# Substitutions in an antibody Fv against NADPH-dependent 7-cyano-7-deazaguanine reductase

The target is NADPH-dependent 7-cyano-7-deazaguanine reductase from Deltaproteobacteria, possibly a single domain of it. All structures and binding effects here are computed, not measured.

Target sequence: MANDLPEKHGTKLIAEAKLEPIEFKYQDPPSLIYFTCPEGTSLCPRSGFPDFWTAHIWYVPQKYLVELKSLKIYINKFRNESHYHEELAHLILRDLVEVLRPHYLKIVMDYTRRGNIQTDVIVERFEPSYQGPRAPEWKVRYDFR

Starting Fv: VH: QVQLVQSGAEVKKPGESVKVSCKASGYTITYADTHWVRQAPGQGLEWMGWIVAGYGSTQYNEKFKGRVTITADKSTSTAYMELSSLRSEDTAVYYCARLFRDDTYWGQGTTVTVSS VL: DIQMTQSPSSLSASVGDRVTITCKASQNIFKILAWYQQKPGKAPKLLISSASNLQSGVPSRFSGSGSGTDFTLTISSLQPEDFATYFCQQDYGNTSTFGQGTKVEIK

Computed backbone of the complex, before any changes:
């Protein structure tokens, strides 16, 4: 158990878990790639309690795919980081864009319901002229009890 | 047989524009990247930009921002590069290319001469 | 933008010599680097993709190595047809960039 780090080394936590690109060989026909990361967790900045979420990621690769072991490690690092719901979605989007430079990227952060509030954070990136495949419309869940 | 066949040589005056064509055969350009690269006399290779016609996606070298426009016609499998406000330093051989790992192919080059 | 610095800019060598050309990227490009050969009046010819993958029809005397920021093209025994200019190219960044070239001349 590596527990001899008394507190965060601020700027180094993110740098230790890097997304890695791999070669994408099959440009034709087009690909829309979809991942789910169903066991995501991060800390609430106000309470310090864990938030639980599923990340849904769709992208149309240009030249690179994301290497899946690196994605797994990258997602797992958030368990020790404090992030507001909106902040985390945008962070993941920017990190994926930087590494993959995809033609299209959509992320849905599907948070576990808290206090009768269901939060889905939806971020989508493509150039205005984009005419390729897109993620399906996200259906918001309305299971309030 | 993959081929990229470019339009013929051009002689232009400063301030004019040039539009070079690049017809691809042996593959479709729709989802492939098409790059434009130039080489001034005695100089190295300078990347200008790319297009993927089927996605409507382009990227440009910032050096040429505002002067270069890359387009494509999917029905004729032809890409185009237009460079405006020409200067004498734009004299070069202009290449179109697919630059994708082992699927890398170059056009024959188009000489553009800009002289007063 | 990712800058590519090639060394040397030129070299003179004899047939049979071992020739080494290096290319340094300004930031990590993993193995996303290509090597090209260009002869006067011709379009560049791809020799090596992905830092070390020798292209079909390229003689086995050509080899590439490296990852990250430092890359090397080696010609193990120079032949008369190898006198040309060589370029590296990165295609990882937002823009693609080429090294400035290395001219290999006959001594």
């Amino acid at each position: 158990m590596a527990n001899d780090l008394p507190e965060k080394h601020g700027t180094k936590l993110i740098a230790e878990a890097k997304l890695e690109p791999i070669e994408f060989k099959y440009q034709d026909p087009p690909s829309l790639i979809y991942f789910t990361c169903p066991e995501g967790t991060s800390l609430c900045p106000r309470s310090g309690f864990p938030d639980f979420w599923t990340a849904h990621i769709w992208y149309v690769p240009q030249k690179y795919l994301v290497e899946l072991k690196s994605l797994k490690i990258y997602i797992n690092k958030f368990r020790n980081e404090s992030h507001y719901h909106e902040e985390l979605a945008h962070l993941i989007l920017r990190d994926l864009v930087e590494v993959l430079r995809p033609h299209y990227l959509k992320i849905v952060m599907d948070y576990t319901r808290r206090g009768n509030i269901q939060t889905d954070v939806i971020v989508e990136r493509f150039e205005p002229s984009y005419q390729g495949p897109r993620a399906p419309e996200w259906k918001v869940r309305y299971d309030f009890r | 047989q993959v081929q990229l066949v470019q339009s013929g040589a051009e002689v232009k005056k400063p301030g004019e524009s040039v539009k070079v064509s690049c017809k691809a055969s042996g593959y479709t350009i729709t989802y492939a990247d098409t790059h434009w690269v130039r080489q001034a006399p005695g100089q190295g290779l300078e990347w200008m930009g790319w297009i993927v016609a089927g996605y409507g996606s382009t990227q440009y070298n910032e050096k040429f921002k505002g002067r270069v426009t890359i387009t494509a016609d999917k029905s004729t499998s032809t890409a185009y590069m237009e460079l405006s406000s020409l200067r004498s330093e734009d004299t070069a051989v202009y290449y179109c290319a697919r630059l994708f790992r082992d699927d890398t192919y170059w056009g024959q080059g188009t000489t553009v001469t800009v002289s007063s | 933008d990712i800058q590519m610095t090639q060394s040397p800019s030129s070299l003179s060598a004899s047939v049979g010599d071992r020739v080494t050309i290096t290319c340094k990227a300004s930031q990590n490009i993993f193995k996303i680097l290509a090597w090209y050969q260009q002869k006067p009046g011709k379009a560049p010819k791809l020799l090596i993709s992905s830092a070390s993958n020798l292209q079909s029809g390229v003689p086995s005397r050509f080899s590439g190595s490296g990852s990250g920021t430092d890359f090397t093209l080696t010609i193990s025994s120079l032949q008369p047809e190898d006198f040309a200019t060589y370029f590296c190219q990165q295609d990882y960044g937002n823009t693609s960039t080429f090294g400035q070239g290395t001219k290999v001349e006959i001594k």

Numbering is sequential along each chain. Initially, heavy-chain CDR-H1 meets target Asp28 and Pro30, CDR-H2 covers target His103 and Tyr130, and CDR-H3 lies along target Glu23 to Gln27. The light chain rests on target Pro21 and Tyr64. Heavy-chain Asp33 and light-chain Asp91 both form salt bridges with target Lys63.

## Trial 1

Heavy-chain p.Gly54Lys replaces a CDR-H2 glycine that grazes target Gln131 and Gly132. The variant's engagement with the target likely fades sharply. No reliable pose emerges, perhaps because this arrangement cannot accommodate a long side chain here.

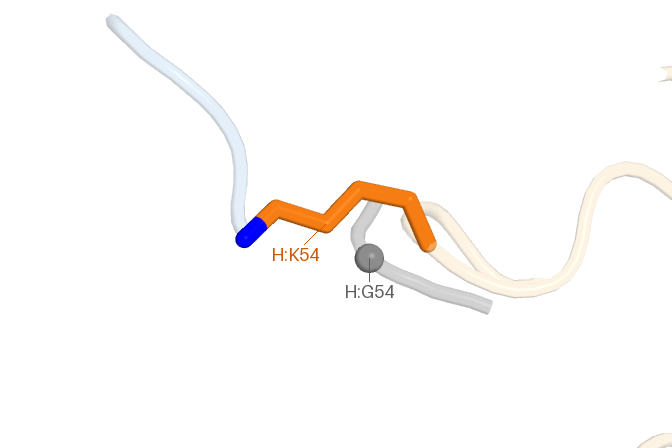
Heavy-chain p.Gly54Lys, with old side chains gray, new ones orange and target residues blue, though none is near enough to appear here. In every panel, a dashed line is a polar contact in that particular model; the discussion ignores those that don't recur across predictions.

## Trial 2

Heavy-chain p.Gly56Arg joins light-chain p.Tyr92Trp and p.Asn94Leu. Gly56 hydrogen-bonds through its backbone to target Ser129, Tyr92 lies against target Pro21 and Tyr64, and Asn94 hydrogen-bonds to target Arg101. The variant is predicted to lose much of its affinity. It cannot be placed confidently; added bulk or the lost amide could be responsible.

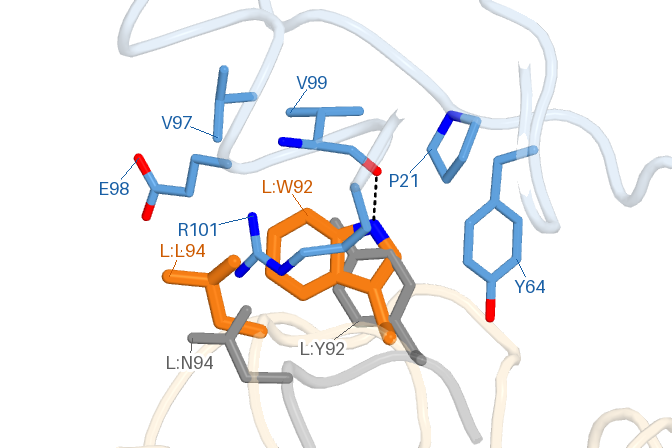
Light-chain p.Tyr92Trp and p.Asn94Leu near target Pro21, Tyr64, Val99 and Arg101.

## Trial 3

Heavy-chain p.Leu99Phe alters a CDR-H3 residue that only brushes target Lys63. In the current lead, it seems unfavorable to predicted binding. The pose becomes uncertain, so contacts offer no explanation.

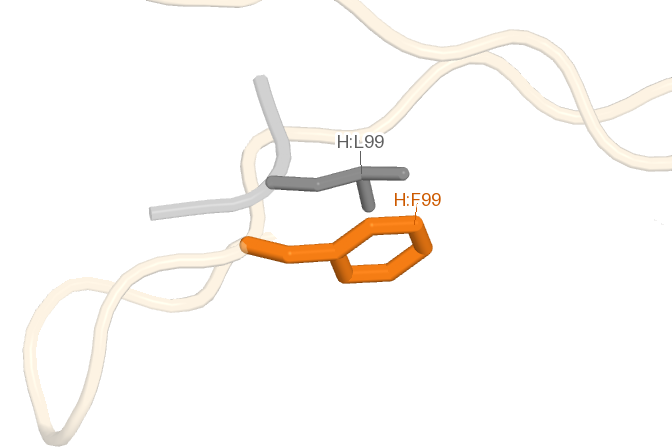
Heavy-chain p.Leu99Phe, with no target residue close enough to draw.

## Trial 4

Heavy-chain p.Arg98Ile removes a CDR-H3 hydrogen bond to target Gln27. Here the substitution raises predicted binding and is carried forward.

Ile98 makes no lasting target contact, but the pose shifts. Heavy-chain Arg101 gains a backbone hydrogen bond with target Lys25 and packs against target Tyr26, to which heavy-chain Asp102 now hydrogen-bonds. CDR-H2 gives up some packing on target Pro30, Val60 and His103. The benefit is probably indirect, through reseating CDR-H3.

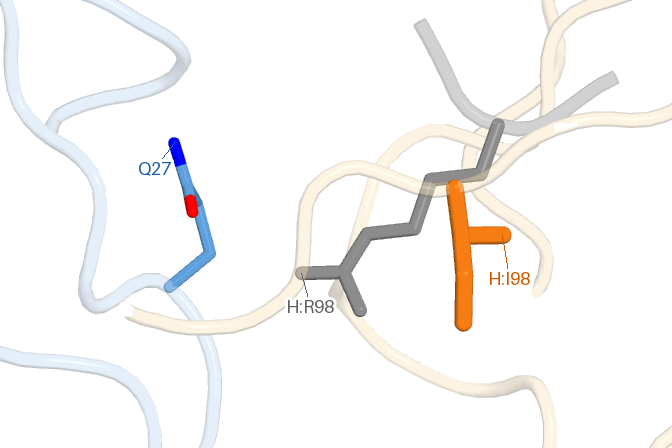
Heavy-chain p.Arg98Ile beside target Gln27.

## Trial 5

Heavy-chain p.Ala32Gly trims a CDR-H1 residue in marginal contact with target Gln27. The variant is predicted to bind more weakly than the current lead. That contact stays marginal, while heavy-chain Tyr31, Trp50 and Tyr55 lose packing on target Asp28, Gln62 and Gly132, respectively. Glycine may loosen the loop.

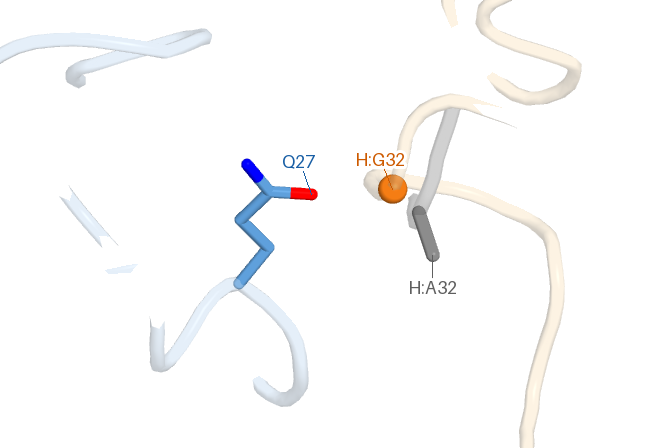
Heavy-chain p.Ala32Gly beside target Gln27.

## Trial 6

This trial combines heavy-chain p.Asp33Tyr, p.Phe100Asn and p.Arg101Gly. Asp33 now only skims target Gln62 and Lys63, and Phe100 skims target Lys25 and Asp28, while Arg101 holds target Lys25 and Tyr26. Engagement with the target likely fades.

Tyr33 hydrogen-bonds to target Gln62 and packs against it and Lys63, but Asn100 and Gly101 make only glancing contacts, and CDR-H2 loses packing. These losses may outweigh the tyrosine's additions.

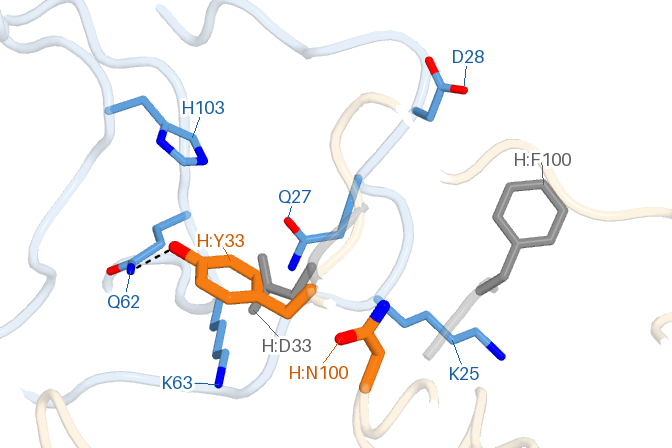
Heavy-chain p.Asp33Tyr and p.Phe100Asn among target Lys25, Gln27, Gln62 and Lys63.

## Trial 7

Heavy-chain p.Tyr31Ser accompanies p.Asp33Tyr and p.Phe100Asn. Tyr31 covers target Gln27, Asp28 and Pro30, whereas the other two scarcely reach the target. The variant loses affinity in the model.

In a shifted pose, Ser31 makes a backbone hydrogen bond with target Gln27, Tyr33 packs against target Gln27, Gln62 and Lys63, and Asn100 bonds to the target Lys25 backbone. Losing the Tyr31 ring, along with CDR-H2 packing on target His103 and Tyr130, may cost more than these provide.

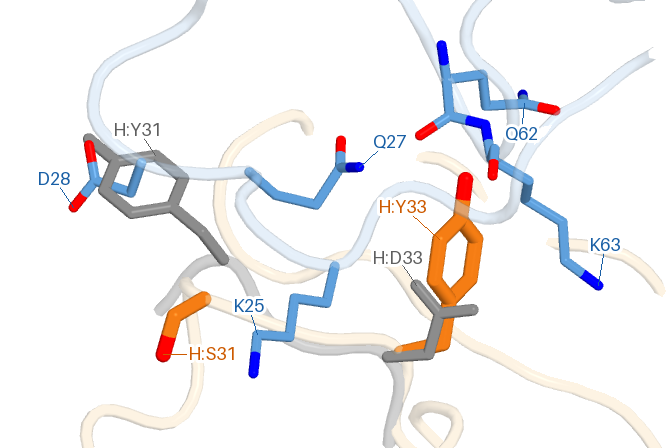
Heavy-chain p.Tyr31Ser and p.Asp33Tyr near target Gln27, Asp28, Gln62 and Lys63, with the old binder laid onto the new pose.

## Trial 8

Heavy-chain p.Phe100Asn comes alone, replacing the ring that skims target Lys25 and Asp28. It appears unfavorable to computed binding. Asn100 packs against target Lys25 without a hydrogen bond, and heavy-chain Tyr55 loses target Gly132. An unpaired amide may be a poor exchange for the ring.

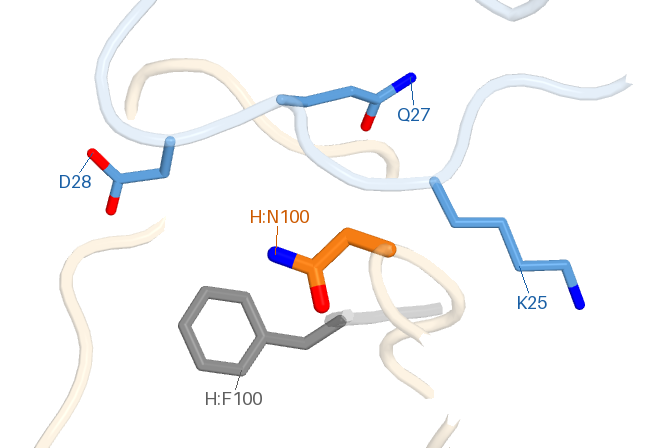
Heavy-chain p.Phe100Asn near target Lys25, Gln27 and Asp28.

## Trial 9

Light-chain p.Phe30Leu changes a CDR-L1 residue resting on target Glu20 and Pro21. Here the substitution greatly lowers predicted binding. No dependable pose remains, suggesting that the target proline favors a flat aromatic face over a branched side chain.

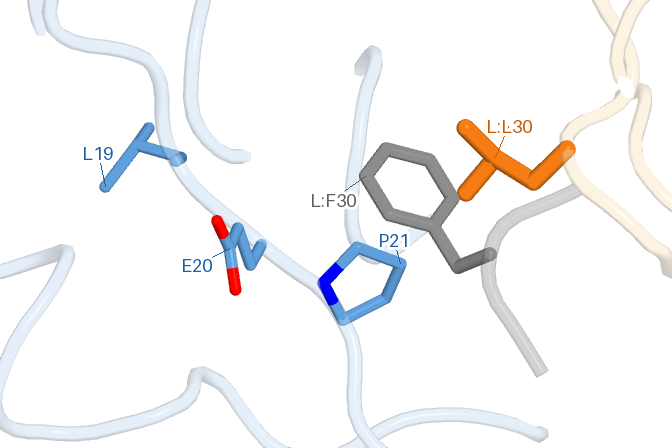
Light-chain p.Phe30Leu beside target Leu19, Glu20 and Pro21.

## Trial 10

Heavy-chain p.Arg101Asp reverses the charge of the residue holding target Lys25 and Tyr26. The variant is expected to bind far more weakly than the current lead. The backbone hydrogen bond to target Lys25 survives, but packing on Tyr26 disappears. Aspartate is short, and nearby target acids may repel it.

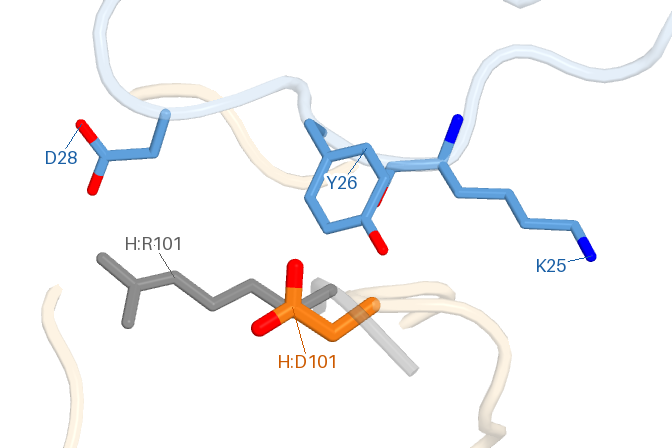
Heavy-chain p.Arg101Asp near target Lys25, Tyr26 and Asp28.

## Trial 11

Heavy-chain p.Arg101Thr puts a small, neutral residue at the same contact with target Lys25 and Tyr26. Engagement likely fades steeply. The pose is unresolved. Repulsion cannot explain both replacements, so arginine's reach or positive charge probably matters.

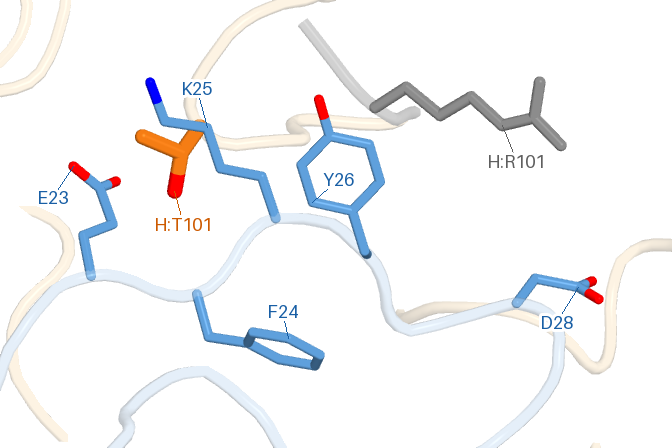
Heavy-chain p.Arg101Thr, laid onto the earlier pose, near target Glu23, Lys25 and Tyr26.

## Trial 12

Heavy-chain p.Tyr27Phe and p.Gly54His join light-chain p.Ile32Trp. Tyr27 hydrogen-bonds to target Asp28, Gly54 grazes target Gln131, and Ile32 sits against target Pro21, Glu23 and Tyr64. The variant is expected to lose a great deal of affinity. Without a credible pose, the missing hydroxyl and both larger side chains remain possible causes.

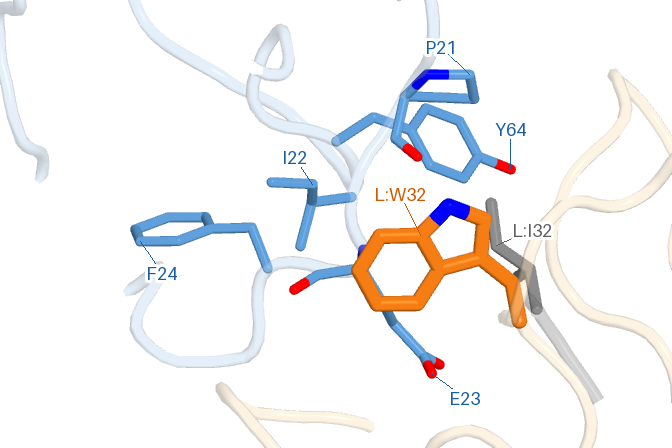
Light-chain p.Ile32Trp, laid onto the earlier pose, near target Pro21, Glu23 and Tyr64.

## Trial 13

Heavy-chain p.Tyr27Gly and p.Thr30Val come with light-chain p.Ile32Val. Tyr27 and Thr30 both hydrogen-bond to target Asp28, and Ile32 contacts target Pro21, Glu23 and Tyr64. The combination seems highly unfavorable to predicted binding. No pose is trustworthy. Losing two hydroxyls is a plausible cause, though inseparable from the reduced packing.

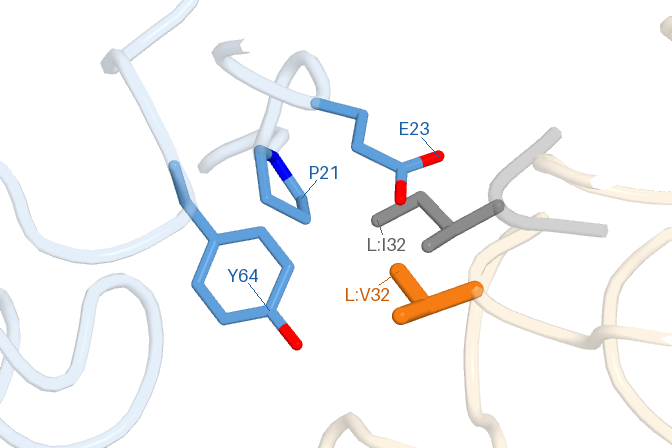
Light-chain p.Ile32Val near target Pro21, Glu23 and Tyr64.

## Trial 14

Light-chain p.Gly93Tyr replaces a CDR-L3 glycine whose backbone hydrogen-bonds to target Arg101. Here the substitution lowers modelled binding. Tyr93 keeps only a faint contact with that arginine, suggesting that glycine permits the backbone geometry the bond requires.

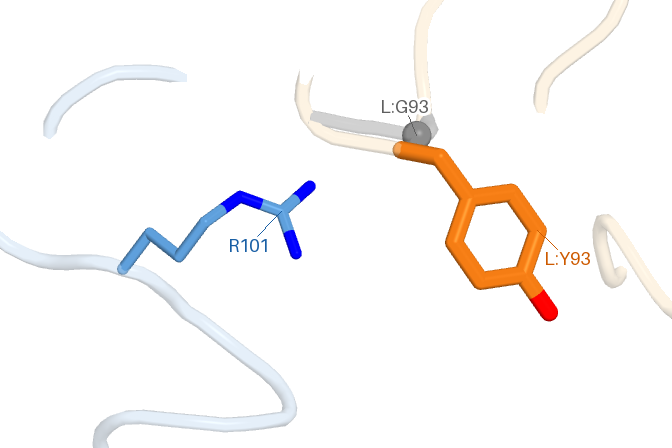
Light-chain p.Gly93Tyr beside target Arg101.

## Trial 15

Heavy-chain p.Val52Asn accompanies p.Asp33Tyr and p.Phe100Asn. Val52 rests on target His103, while Asp33 and Phe100 lightly touch target Lys63 and Lys25, respectively. The variant is predicted to bind more strongly than the current lead, and all three substitutions are carried forward.

The pose shifts. Asn52 hydrogen-bonds to target Gln27, Tyr33 packs against target Gln27 and Lys63, and Asn100 bonds to the target Lys25 backbone. Heavy-chain Tyr31 adds a backbone bond with target Gln27, while packing on target Pro30 and Gly132 lapses. Since p.Phe100Asn fares worse alone, the gain probably reflects a combined fit around target Gln27; no single substitution can be credited.

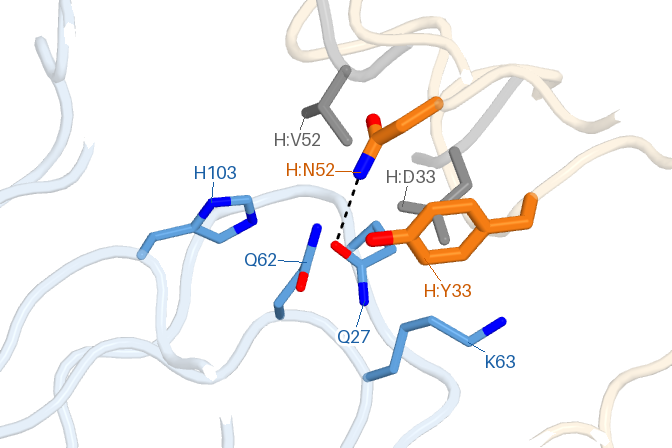
Heavy-chain p.Asp33Tyr and p.Val52Asn near target Gln27, Gln62, Lys63 and His103.

## Trial 16

Heavy-chain p.Gly54Lys returns, at a glycine that now has no stable target contact. Engagement likely intensifies, and the substitution is kept.

Lys54 packs against target Gln27 and Asp28 and forms a salt bridge with Asp28. Heavy-chain Asn52 also gains packing on target Gln27. Unlike in trial 1, the shifted pose apparently gives lysine both room and an acidic partner.

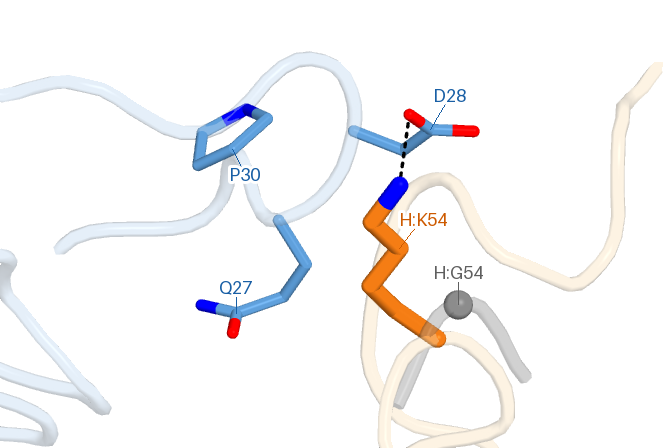
Heavy-chain p.Gly54Lys near target Gln27, Asp28 and Pro30.

## What the target wants

The best design carries heavy-chain p.Asp33Tyr, p.Val52Asn, p.Gly54Lys, p.Arg98Ile and p.Phe100Asn. Its interface is modelled confidently, and its predicted binding far exceeds the starting design's.

Final Fv: VH: QVQLVQSGAEVKKPGESVKVSCKASGYTITYAYTHWVRQAPGQGLEWMGWINAKYGSTQYNEKFKGRVTITADKSTSTAYMELSSLRSEDTAVYYCAILNRDDTYWGQGTTVTVSS VL: DIQMTQSPSSLSASVGDRVTITCKASQNIFKILAWYQQKPGKAPKLLISSASNLQSGVPSRFSGSGSGTDFTLTISSLQPEDFATYFCQQDYGNTSTFGQGTKVEIK

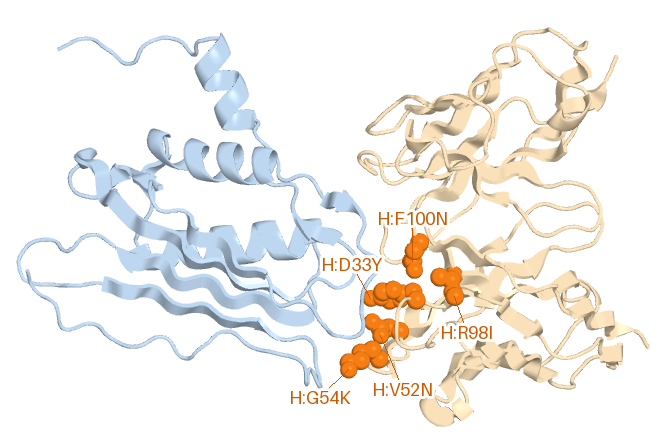
The final complex, with the target pale blue, the binder pale orange and the substituted side chains as orange spheres.

The predictions favor a close polar fit along the target's Lys25 to Asp28 loop. On the heavy chain, Tyr31, Tyr33 and Asn52 surround target Gln27, while the Thr30 hydroxyl and positive Lys54 meet target Asp28. Heavy-chain Asn100 and Asp103 flank target Lys25, and the long Arg101 reaches target Glu23. Isoleucine at heavy-chain 98 appears to help indirectly.

On the light chain, they favor aromatic Phe30 and Tyr92 and aliphatic Ile32 over target Pro21 and Tyr64, acidic Asp91 against target Lys63, and Gly93 and Asn94 hydrogen-bonding to target Arg101.

They disfavor short side chains at heavy-chain 101, glycine at heavy-chain 32, phenylalanine at heavy-chain 99, leucine at light-chain 30 and tyrosine at light-chain 93. Heavy-chain Lys54 and Asn100 are favored only in context, when the pose brings them a partner.